# Side-chain changes in a nanobody designed against a nucleotidyltransferase domain-containing protein

The target was a nucleotidyltransferase domain-containing protein from Sphingomonadaceae.

Target sequence: MTESVAVYGFGSFFNGKARPHDIDLLLVHRSTDSESCKFAIDCKAQIKSELPAADVVMLSQAEAESLDFLERAKAIKLDNVSAATMEADVRELANRLLRR

Starting nanobody (the binder), numbered sequentially: QVQLVESGGGVVQPGRSLRLSCAASGSDYSIEIMGWYRQAPGKQRELVASITIKDGTTNYADSVKGRFTISRDNSKNTMYLQMNSLKPEDTAVYYCYAKGMRYDDDPGLSLREYWGQGTQVTVSS

A model of the two together, with the target as the first chain:
Amino acid sequence: MTESVAVYGFGSFFNGKARPHDIDLLLVHRSTDSESCKFAIDCKAQIKSELPAADVVMLSQAEAESLDFLERAKAIKLDNVSAATMEADVRELANRLLRR
Amino acid sequence: QVQLVESGGGVVQPGRSLRLSCAASGSDYSIEIMGWYRQAPGKQRELVASITIKDGTTNYADSVKGRFTISRDNSKNTMYLQMNSLKPEDTAVYYCYAKGMRYDDDPGLSLREYWGQGTQVTVSS
């Protein structure tokens, strides 16, 4: 079984603010099960190592739905990060965000 | 800005109980989810329990189900973890966490995660 998270951008970096220093990212992970939470935590740590300016928060799928967060925050889907290719997926994401 | 203050950790014998408290304070963020993670020496941080404030939904790690209970008191913004039938395997630093939301004019809704500094729980005979 391969864990995965969906990565979304929200906040001023993604909504056209001219020169924000904060990059707001949301990781939506499968569930509150230990395996899902562990991968989300690992992924958050990898993202912060590649993008020190990122403010990374986590919600499980159920939590995101309960809060209606994606719609309310006008979150933009950026990518998925798979446990099988976590480091490469994060590096590719980080390179794309740094070019903006 | 939200601040979390944990209390209630300590050293106890197996089979005994402890009650952890986490007080949340601050303005501008509506706390939506609170919970506890723990980290044993040499291990990664793992979820113990969480509660969704809006509807009271709780989640527990399998290893603590039936022994631990997460709750809120009527005083608002304080969360508890009642830990019964403690085992040596429960030895860890316990971290309170919270997820808060706030409306900002630009870009609208924001979400922040907050973590306490941790409180040590040691179960040893």
């Amino acid at each position: 079984m391969t864990e995965s998270v969906a990565v979304y951008g929200f906040g001023s970096f993604f909504n056209g603010k001219a020169r924000p220093h904060d990059i707001d990212l949301l990781l939506v992970h499968r569930s509150t099960d230990s395996e899902s939470c562990k991968f989300a935590i690992d992924c958050k740590a990898q993202i912060k190592s590649e993008l020190p300016a990122a403010d990374v928060v986590m919600l499980s799928q159920a939590e995101a739905e309960s809060l209606d967060f994606l719609e309310r925050a006008k979150a933009i889907k950026l990518d998925n990060v798979s446990a099988a290719t976590m480091e490469a997926d994060v590096r590719e994401l980080a390179n794309r965000l740094l070019r903006r | 800005q939200v601040q979390l203050v944990e209390s209630g950790g300590g050293v106890v014998q197996p089979g005994r109980s402890l009650r952890l408290s986490c007080a949340a304070s601050g303005s501008d963020y509506s706390i939506e989810i609170m919970g506890w993670y723990r980290q044993a020496p040499g291990k990664q941080r793992e979820l113990v329990a969480s509660i969704t404030i809006k509807d009271g939904t709780t989640n527990y790690a399998d290893s603590v189900k039936g022994r631990f209970t997460i709750s809120r008191d009527n005083s608002k913004n304080t969360m508890y973890l009642q830990m019964n039938s403690l085992k040596p395997e429960d030895t860890a630093v316990y971290y309170c966490y919270a997820k808060g939301m706030r409306y900002d004019d630009d870009p609208g809704l924001s979400l922040r995660e907050y973590w306490g500094q941790g409180t040590q729980v040691t179960v040893s005979s």

All structures and binding effects described here were predicted by computation, and none was measured experimentally.

## 1. R112M

Binder Arg112, in CDR3, only grazed target Val57. With methionine in its place, the variant scored below the starting design, which remained the baseline. Met112 found no lasting contact, and binder Asn59 lost its hydrogen bond to target Thr32. Removing a positive charge near target Asp55 may have contributed.

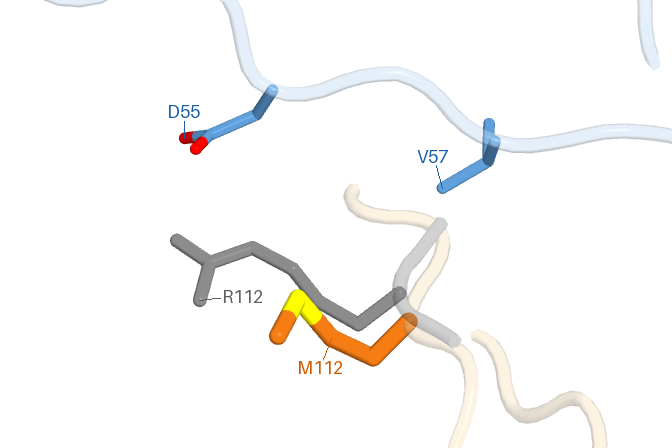
R112M beside target Asp55 and Val57, with the old side chain gray, the new one orange and target residues blue. Throughout, dashed lines are the polar contacts of just the one model drawn; the discussion ignores those that don't recur across predictions.

## 2. I33V, K99R and L111V

Binder Ile33 (CDR1) rested against target Glu63, while Lys99 (CDR3) formed a salt bridge with that glutamate and hydrogen-bonded to the target's Met58 backbone. Binder Leu111 (CDR3) sat among target Phe10, Val57, Leu59 and Phe69. Predicted affinity fell sharply. The variant could not be placed reliably on the target, suggesting that at least one of these conservative changes disturbed a close fit.

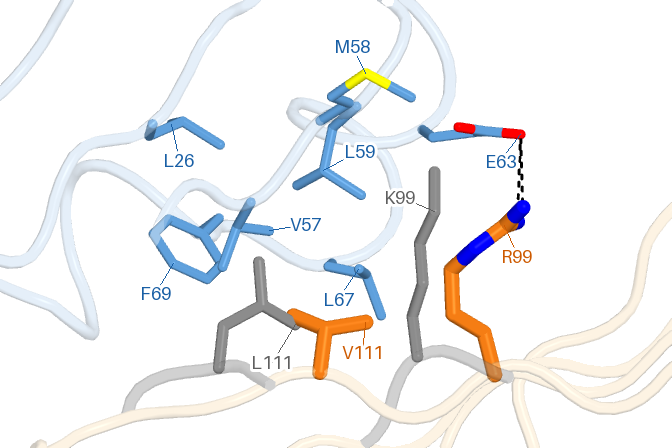
L111V and K99R with target Val57, Met58, Leu59, Glu63 and Phe69.

## 3. T52I

In the binder's CDR2, Thr52 had no persistent target contact. The isoleucine variant scored far above the baseline and replaced it. Ile52 packed against target Glu63, probably because its larger, nonpolar branch could reach the glutamate's methylene groups.

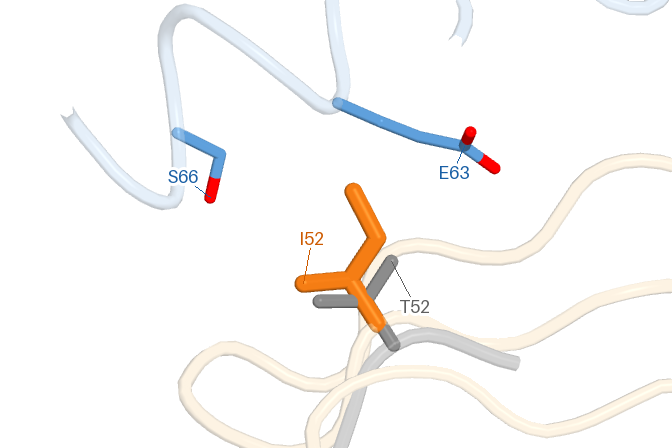
T52I with target Glu63 and Ser66.

## 4. E32L

Binder Glu32, in CDR1, lay against target Leu67. Leucine here was computed to be strongly unfavorable. It kept that contact, but binder Met101 lost target Leu67 and Phe69, and binder Tyr37 lost target Ile41. These losses apparently outweighed gains elsewhere, including a salt bridge from binder Arg112 to target Asp55.

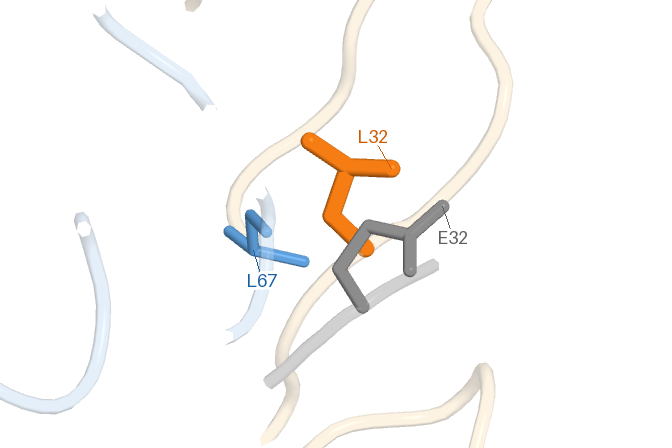
E32L with target Leu67.

## 5. E32L, Y103R and G108Y

The same change beside target Leu67 was combined with changes at binder Tyr103 and Gly108, CDR3 residues without stable contacts. Predicted affinity fell. Tyr108 reached target Gly11, Ser12, Asn15 and Gly16, while Arg103 stayed unengaged and binder Met101 again lost target Leu67. The drop was smaller than for E32L alone, so the added pair may have partly compensated.

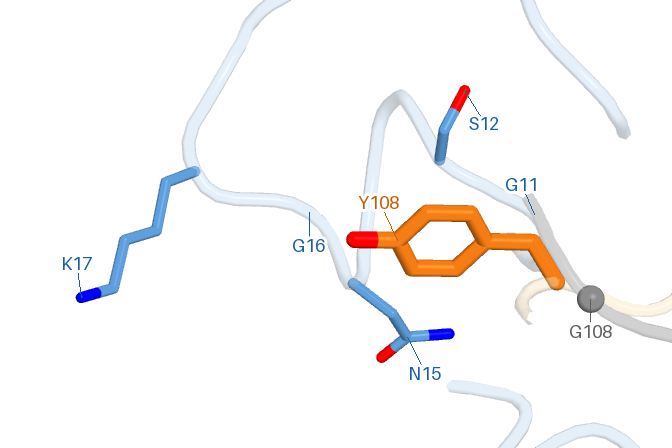
G108Y with target Gly11, Ser12, Asn15 and Gly16.

## 6. E32N

Asparagine replaced binder Glu32 at its contact with target Leu67. The variant scored below the baseline. Asn32 touched the same leucine, so the contacts did not explain the decline.

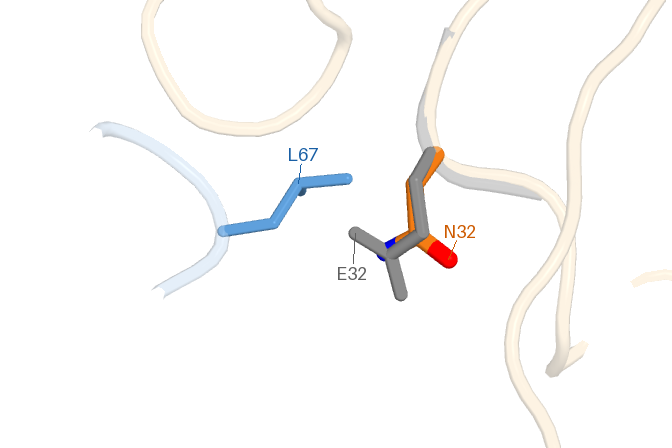
E32N with target Leu67.

## 7. E32D, D106N and L109I

Binder Glu32 touched target Leu67; in CDR3, Asp106 brushed target Ser12 and Lys17, and Leu109 lay on target Phe69, Arg72 and Ala73. The combination was computed to be unfavorable. Asp32 kept its contact, Asn106 had none that lasted, and Ile109 lost Phe69. Branching nearer the backbone may have limited isoleucine's reach, although this change was not isolated.

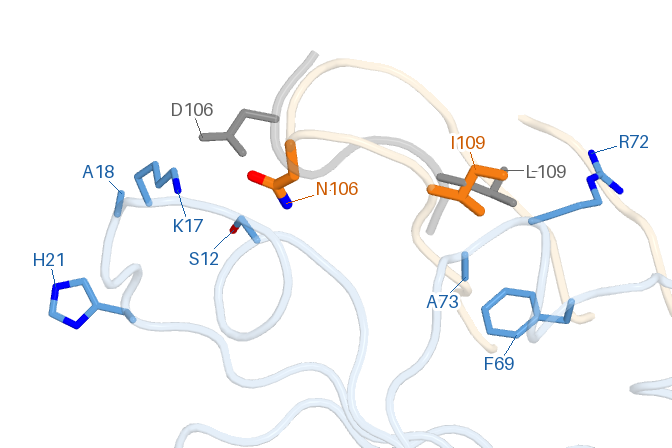
L109I and D106N with target Ser12, Lys17, Phe69, Arg72 and Ala73.

## 8. D28I

Binder Asp28, in CDR1, made no sustained contact with the target. Predicted affinity fell with isoleucine. Ile28 was equally unengaged, and the interface offered no evident cause.

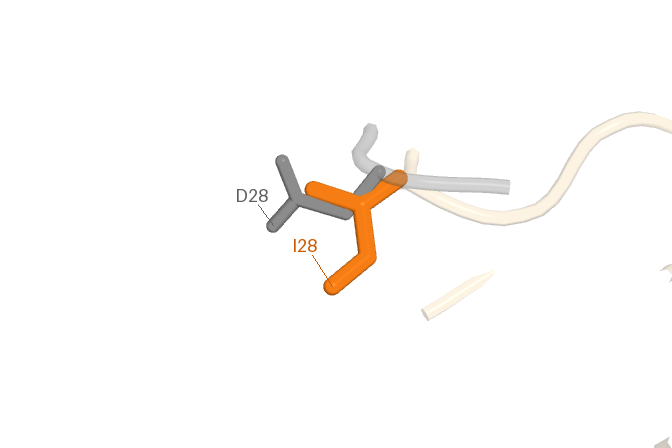
D28I, with no target residue near enough to draw.

## 9. I33E

Glutamate replaced binder Ile33, which packed against target Glu63. The variant scored far below the baseline, and no reliable binding geometry emerged. Repulsion between neighboring carboxylates, together with lost nonpolar packing, was a plausible cause.

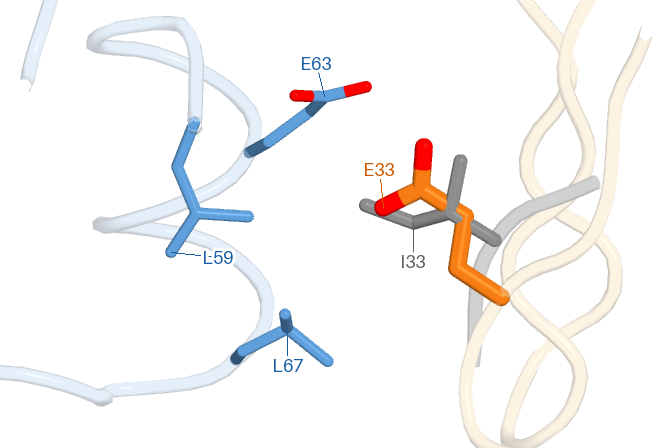
I33E with target Leu59, Glu63 and Leu67.

## 10. K54Y

Binder Lys54, in CDR2, hydrogen-bonded to the backbone of target Ser66. With tyrosine, predicted affinity fell steeply. Tyr54 held no steady contact; its rigid ring probably could not position a donor where the flexible lysine had.

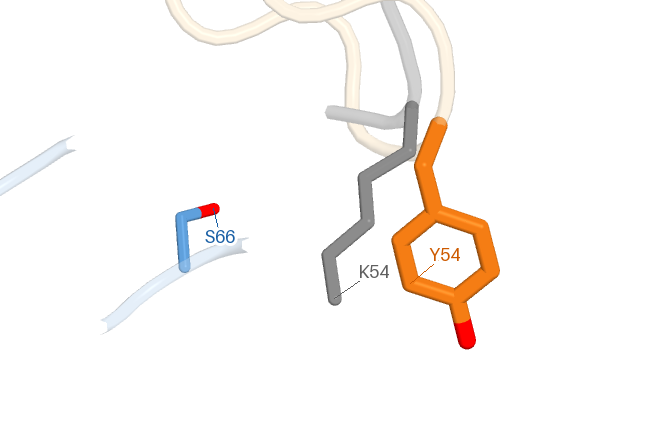
K54Y with target Ser66.

## 11. S50N, D55Y and L111K

Binder Ser50 and Asp55, in CDR2, lightly touched target Thr32 and Ser66, respectively, while binder Leu111 lay against target Val57, Leu59 and Phe69. These changes were computed to be highly unfavorable, and the complex could not be modelled with confidence. A lysine charge in the hydrophobic patch was the likeliest cause, though the CDR2 changes could have contributed.

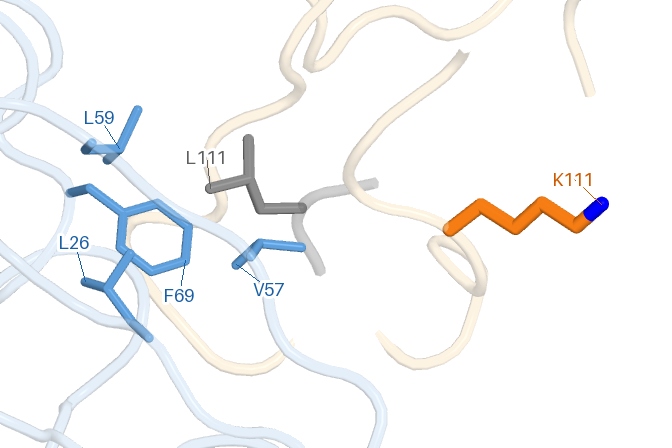
L111K, laid onto the earlier design's pose, with target Leu26, Val57, Leu59 and Phe69.

## 12. Y103R, P107G and S110I

In the binder's CDR3, Tyr103 had no stable partner, Pro107 rested on target Gly11 and Ser12, and Ser110 skimmed target Phe10 and Phe69. Predicted affinity rose, and all three changes entered the baseline.

The new residues explained little directly: Arg103 lay near the like charge of target Arg72, Gly107 gave up proline's contacts, and Ile110 only grazed target Phe10. Binder Met101 also lost target Leu67. However, binder Arg112 gained packing and a salt bridge with target Asp55, so the loop may have settled into a more suitable shape.

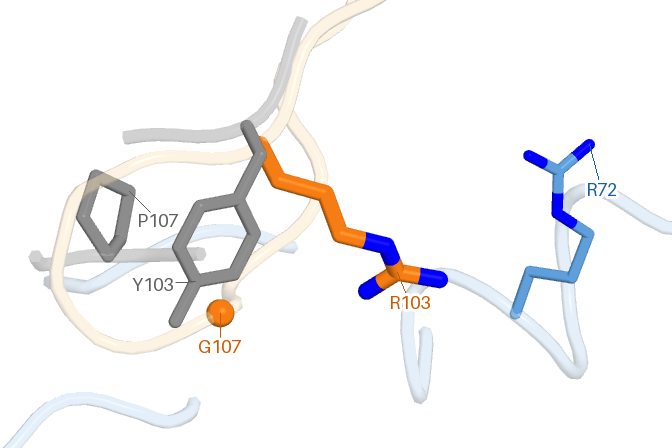
P107G and Y103R with target Arg72, the old binder laid onto the new pose.

## 13. E32L, G100A and M101E

Binder Glu32 touched target Leu67; in CDR3, Gly100 had no regular contact and Met101 lay against target Phe69. This variant scored above the baseline and was carried forward.

Glu101 formed a salt bridge with target Arg72, while Ala100 remained unengaged. Leu32 stayed on target Leu67, now joined by binder Ile33, and binder Lys99 lost its salt bridge to target Glu63. The new charge pair was a plausible source of the gain, but this variant alone could not separate the changes.

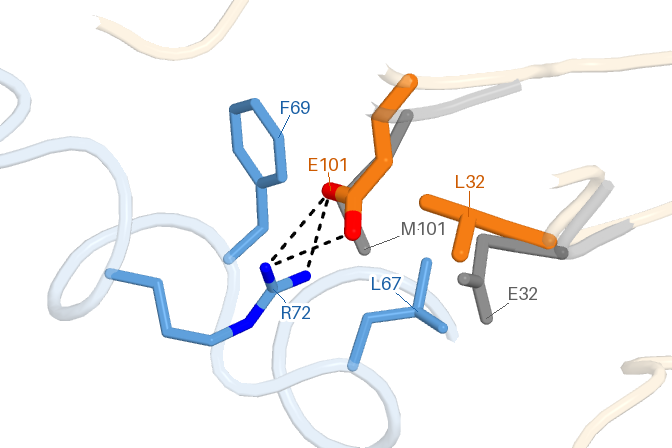
M101E and E32L with target Leu67, Phe69 and Arg72.

## 14. R112W

Binder Arg112 now formed salt bridges with target Asp22, Asp24 and Asp55, also packing against the last. Tryptophan was computed to be unfavorable. It retained only the packing, suggesting that bulk could not substitute for positive charge at this acidic cluster.

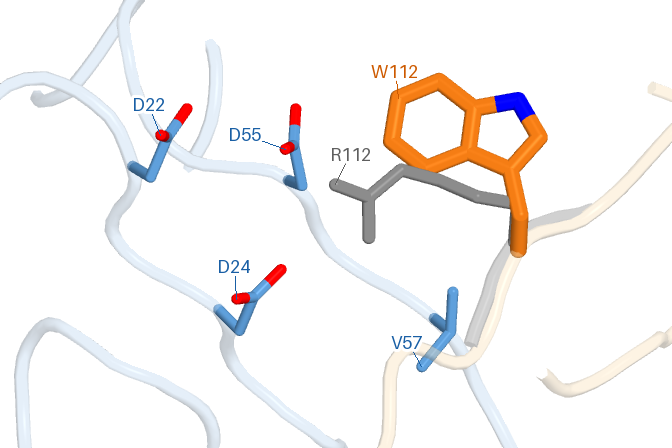
R112W with target Asp22, Asp24, Asp55 and Val57.

## 15. N59S, E101N and R112A

Binder Asn59 (CDR2) rested on target Thr32, while binder Glu101 and Arg112 paired with target Arg72 and the aspartate cluster, respectively. Predicted affinity fell markedly. Ser59, Asn101 and Ala112 made only glancing contacts with target Thr32, Arg72 and Val57, in that order. A new hydrogen bond from binder Asp104 to target Ser12 apparently could not offset the lost salt bridges and packing.

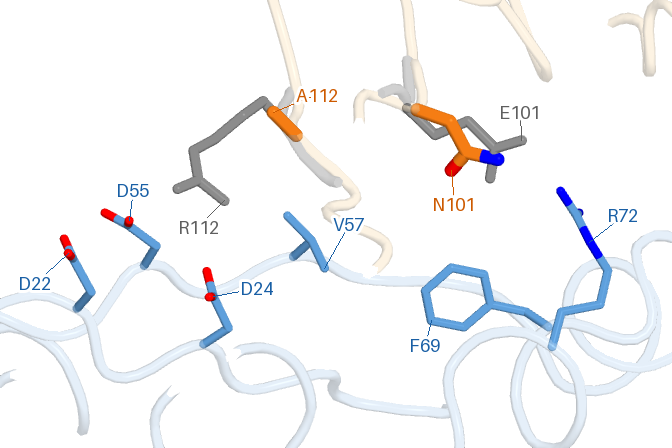
R112A and E101N with target Asp22, Asp24, Asp55 and Arg72.

## 16. A100G, E101M and R103Y

Three binder positions reverted to their starting residues. Ala100 had no steady partner, Glu101 paired with target Arg72, and Arg103 lay near that same arginine. The variant scored below the baseline. Met101 packed against Arg72 and Tyr103 brushed it, so losing the salt bridge probably cost more than any relief of repulsion returned.

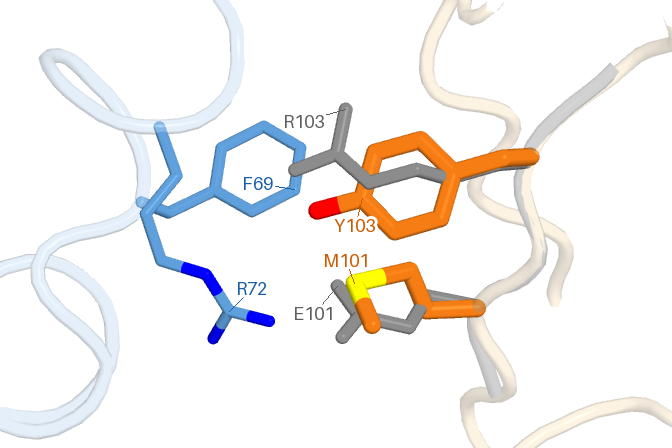
E101M and R103Y with target Phe69 and Arg72.

## 17. E101M

Binder Glu101, the partner of target Arg72, was reverted alone. Predicted affinity fell. Met101 offered packing against the arginine in place of the salt bridge. This isolated the glutamate's advantage and supported charge pairing as its source.

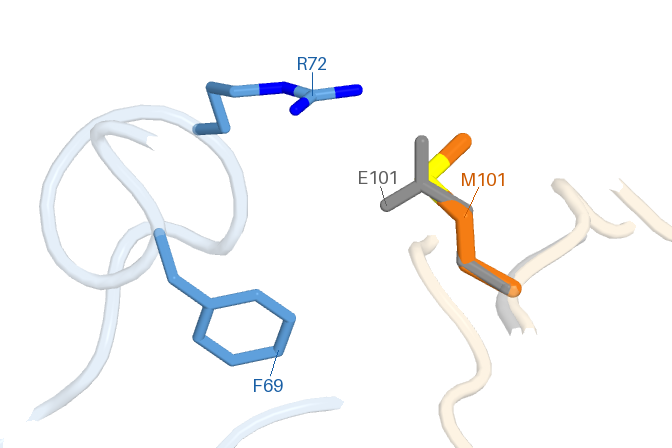
E101M with target Phe69 and Arg72.

## 18. L111Y

Binder Leu111 occupied the patch formed by target Phe10, Val57, Leu59 and Phe69. The change to tyrosine was computed to be unfavorable. Tyr111 touched the same residues, but binder Leu109 lost target Arg72. The larger, more polar side chain may have displaced the adjoining loop.

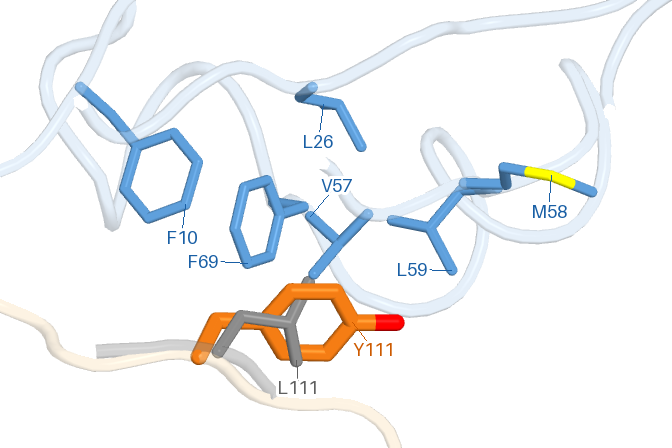
L111Y with target Phe10, Val57, Leu59 and Phe69.

## 19. N59G, E101Y and R112K

Binder Asn59, Glu101 and Arg112 engaged target Thr32, Arg72 and the aspartate cluster, respectively. The variant scored far below the baseline. Gly59 lost its contact, Tyr101 offered Arg72 a hydrogen bond instead of a salt bridge, and Lys112 paired only with target Asp55. Lysine probably could not span the cluster as arginine's broad guanidinium group had, although its share of the loss was unresolved.

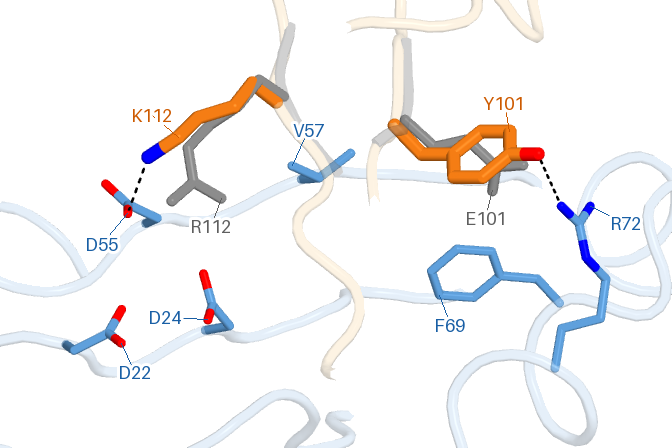
R112K and E101Y with target Asp22, Asp24, Asp55 and Arg72.

## The final design and what the predictions favored

The best design was variant 13, which carried E32L, T52I, G100A, M101E, Y103R, P107G and S110I. It scored far above the starting design, and its interface was predicted with confidence.

Final sequence: QVQLVESGGGVVQPGRSLRLSCAASGSDYSILIMGWYRQAPGKQRELVASIIIKDGTTNYADSVKGRFTISRDNSKNTMYLQMNSLKPEDTAVYYCYAKAERRDDDGGLILREYWGQGTQVTVSS

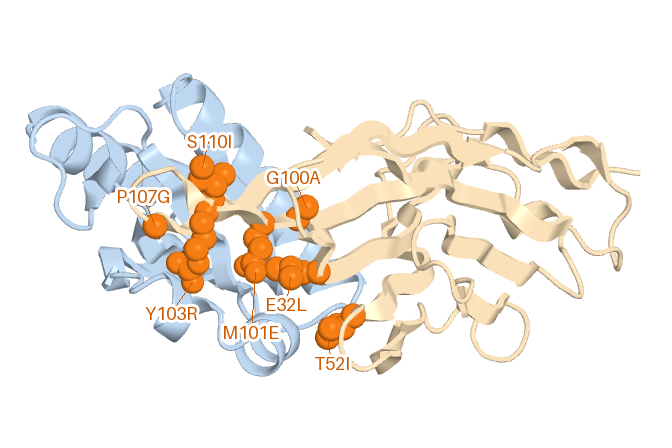
The final complex, with the target pale blue, the binder pale orange and side chains that differ from the start as orange spheres.

The predictions favored a CDR3 with a nonpolar center flanked by complementary charges. Binder Leu111 covered target Phe10, Val57, Leu59 and Phe69, with binder Leu109 alongside. Glutamate at binder position 101 suited target Arg72, and arginine at 112 suited target Asp22, Asp24 and Asp55. Binder Lys99 and Glu113 held the target's Met58 backbone, and Glu113 also paired with target Lys44. Neither was tested alone, nor were the framework contacts of binder Tyr37, Gln44 and Leu47.

Along the target's helical surface from Glu63 to Leu67, the predictions favored isoleucine at binder positions 33 and 52 and a hydrogen-bonding lysine at 54. Leucine at 32 was strongly unfavorable alone and was retained only with other changes. The predictions argued against an acid at binder position 33, tyrosine at 54, a bulkier or probably a charged residue at 111, and removal of the charge at 101 or 112.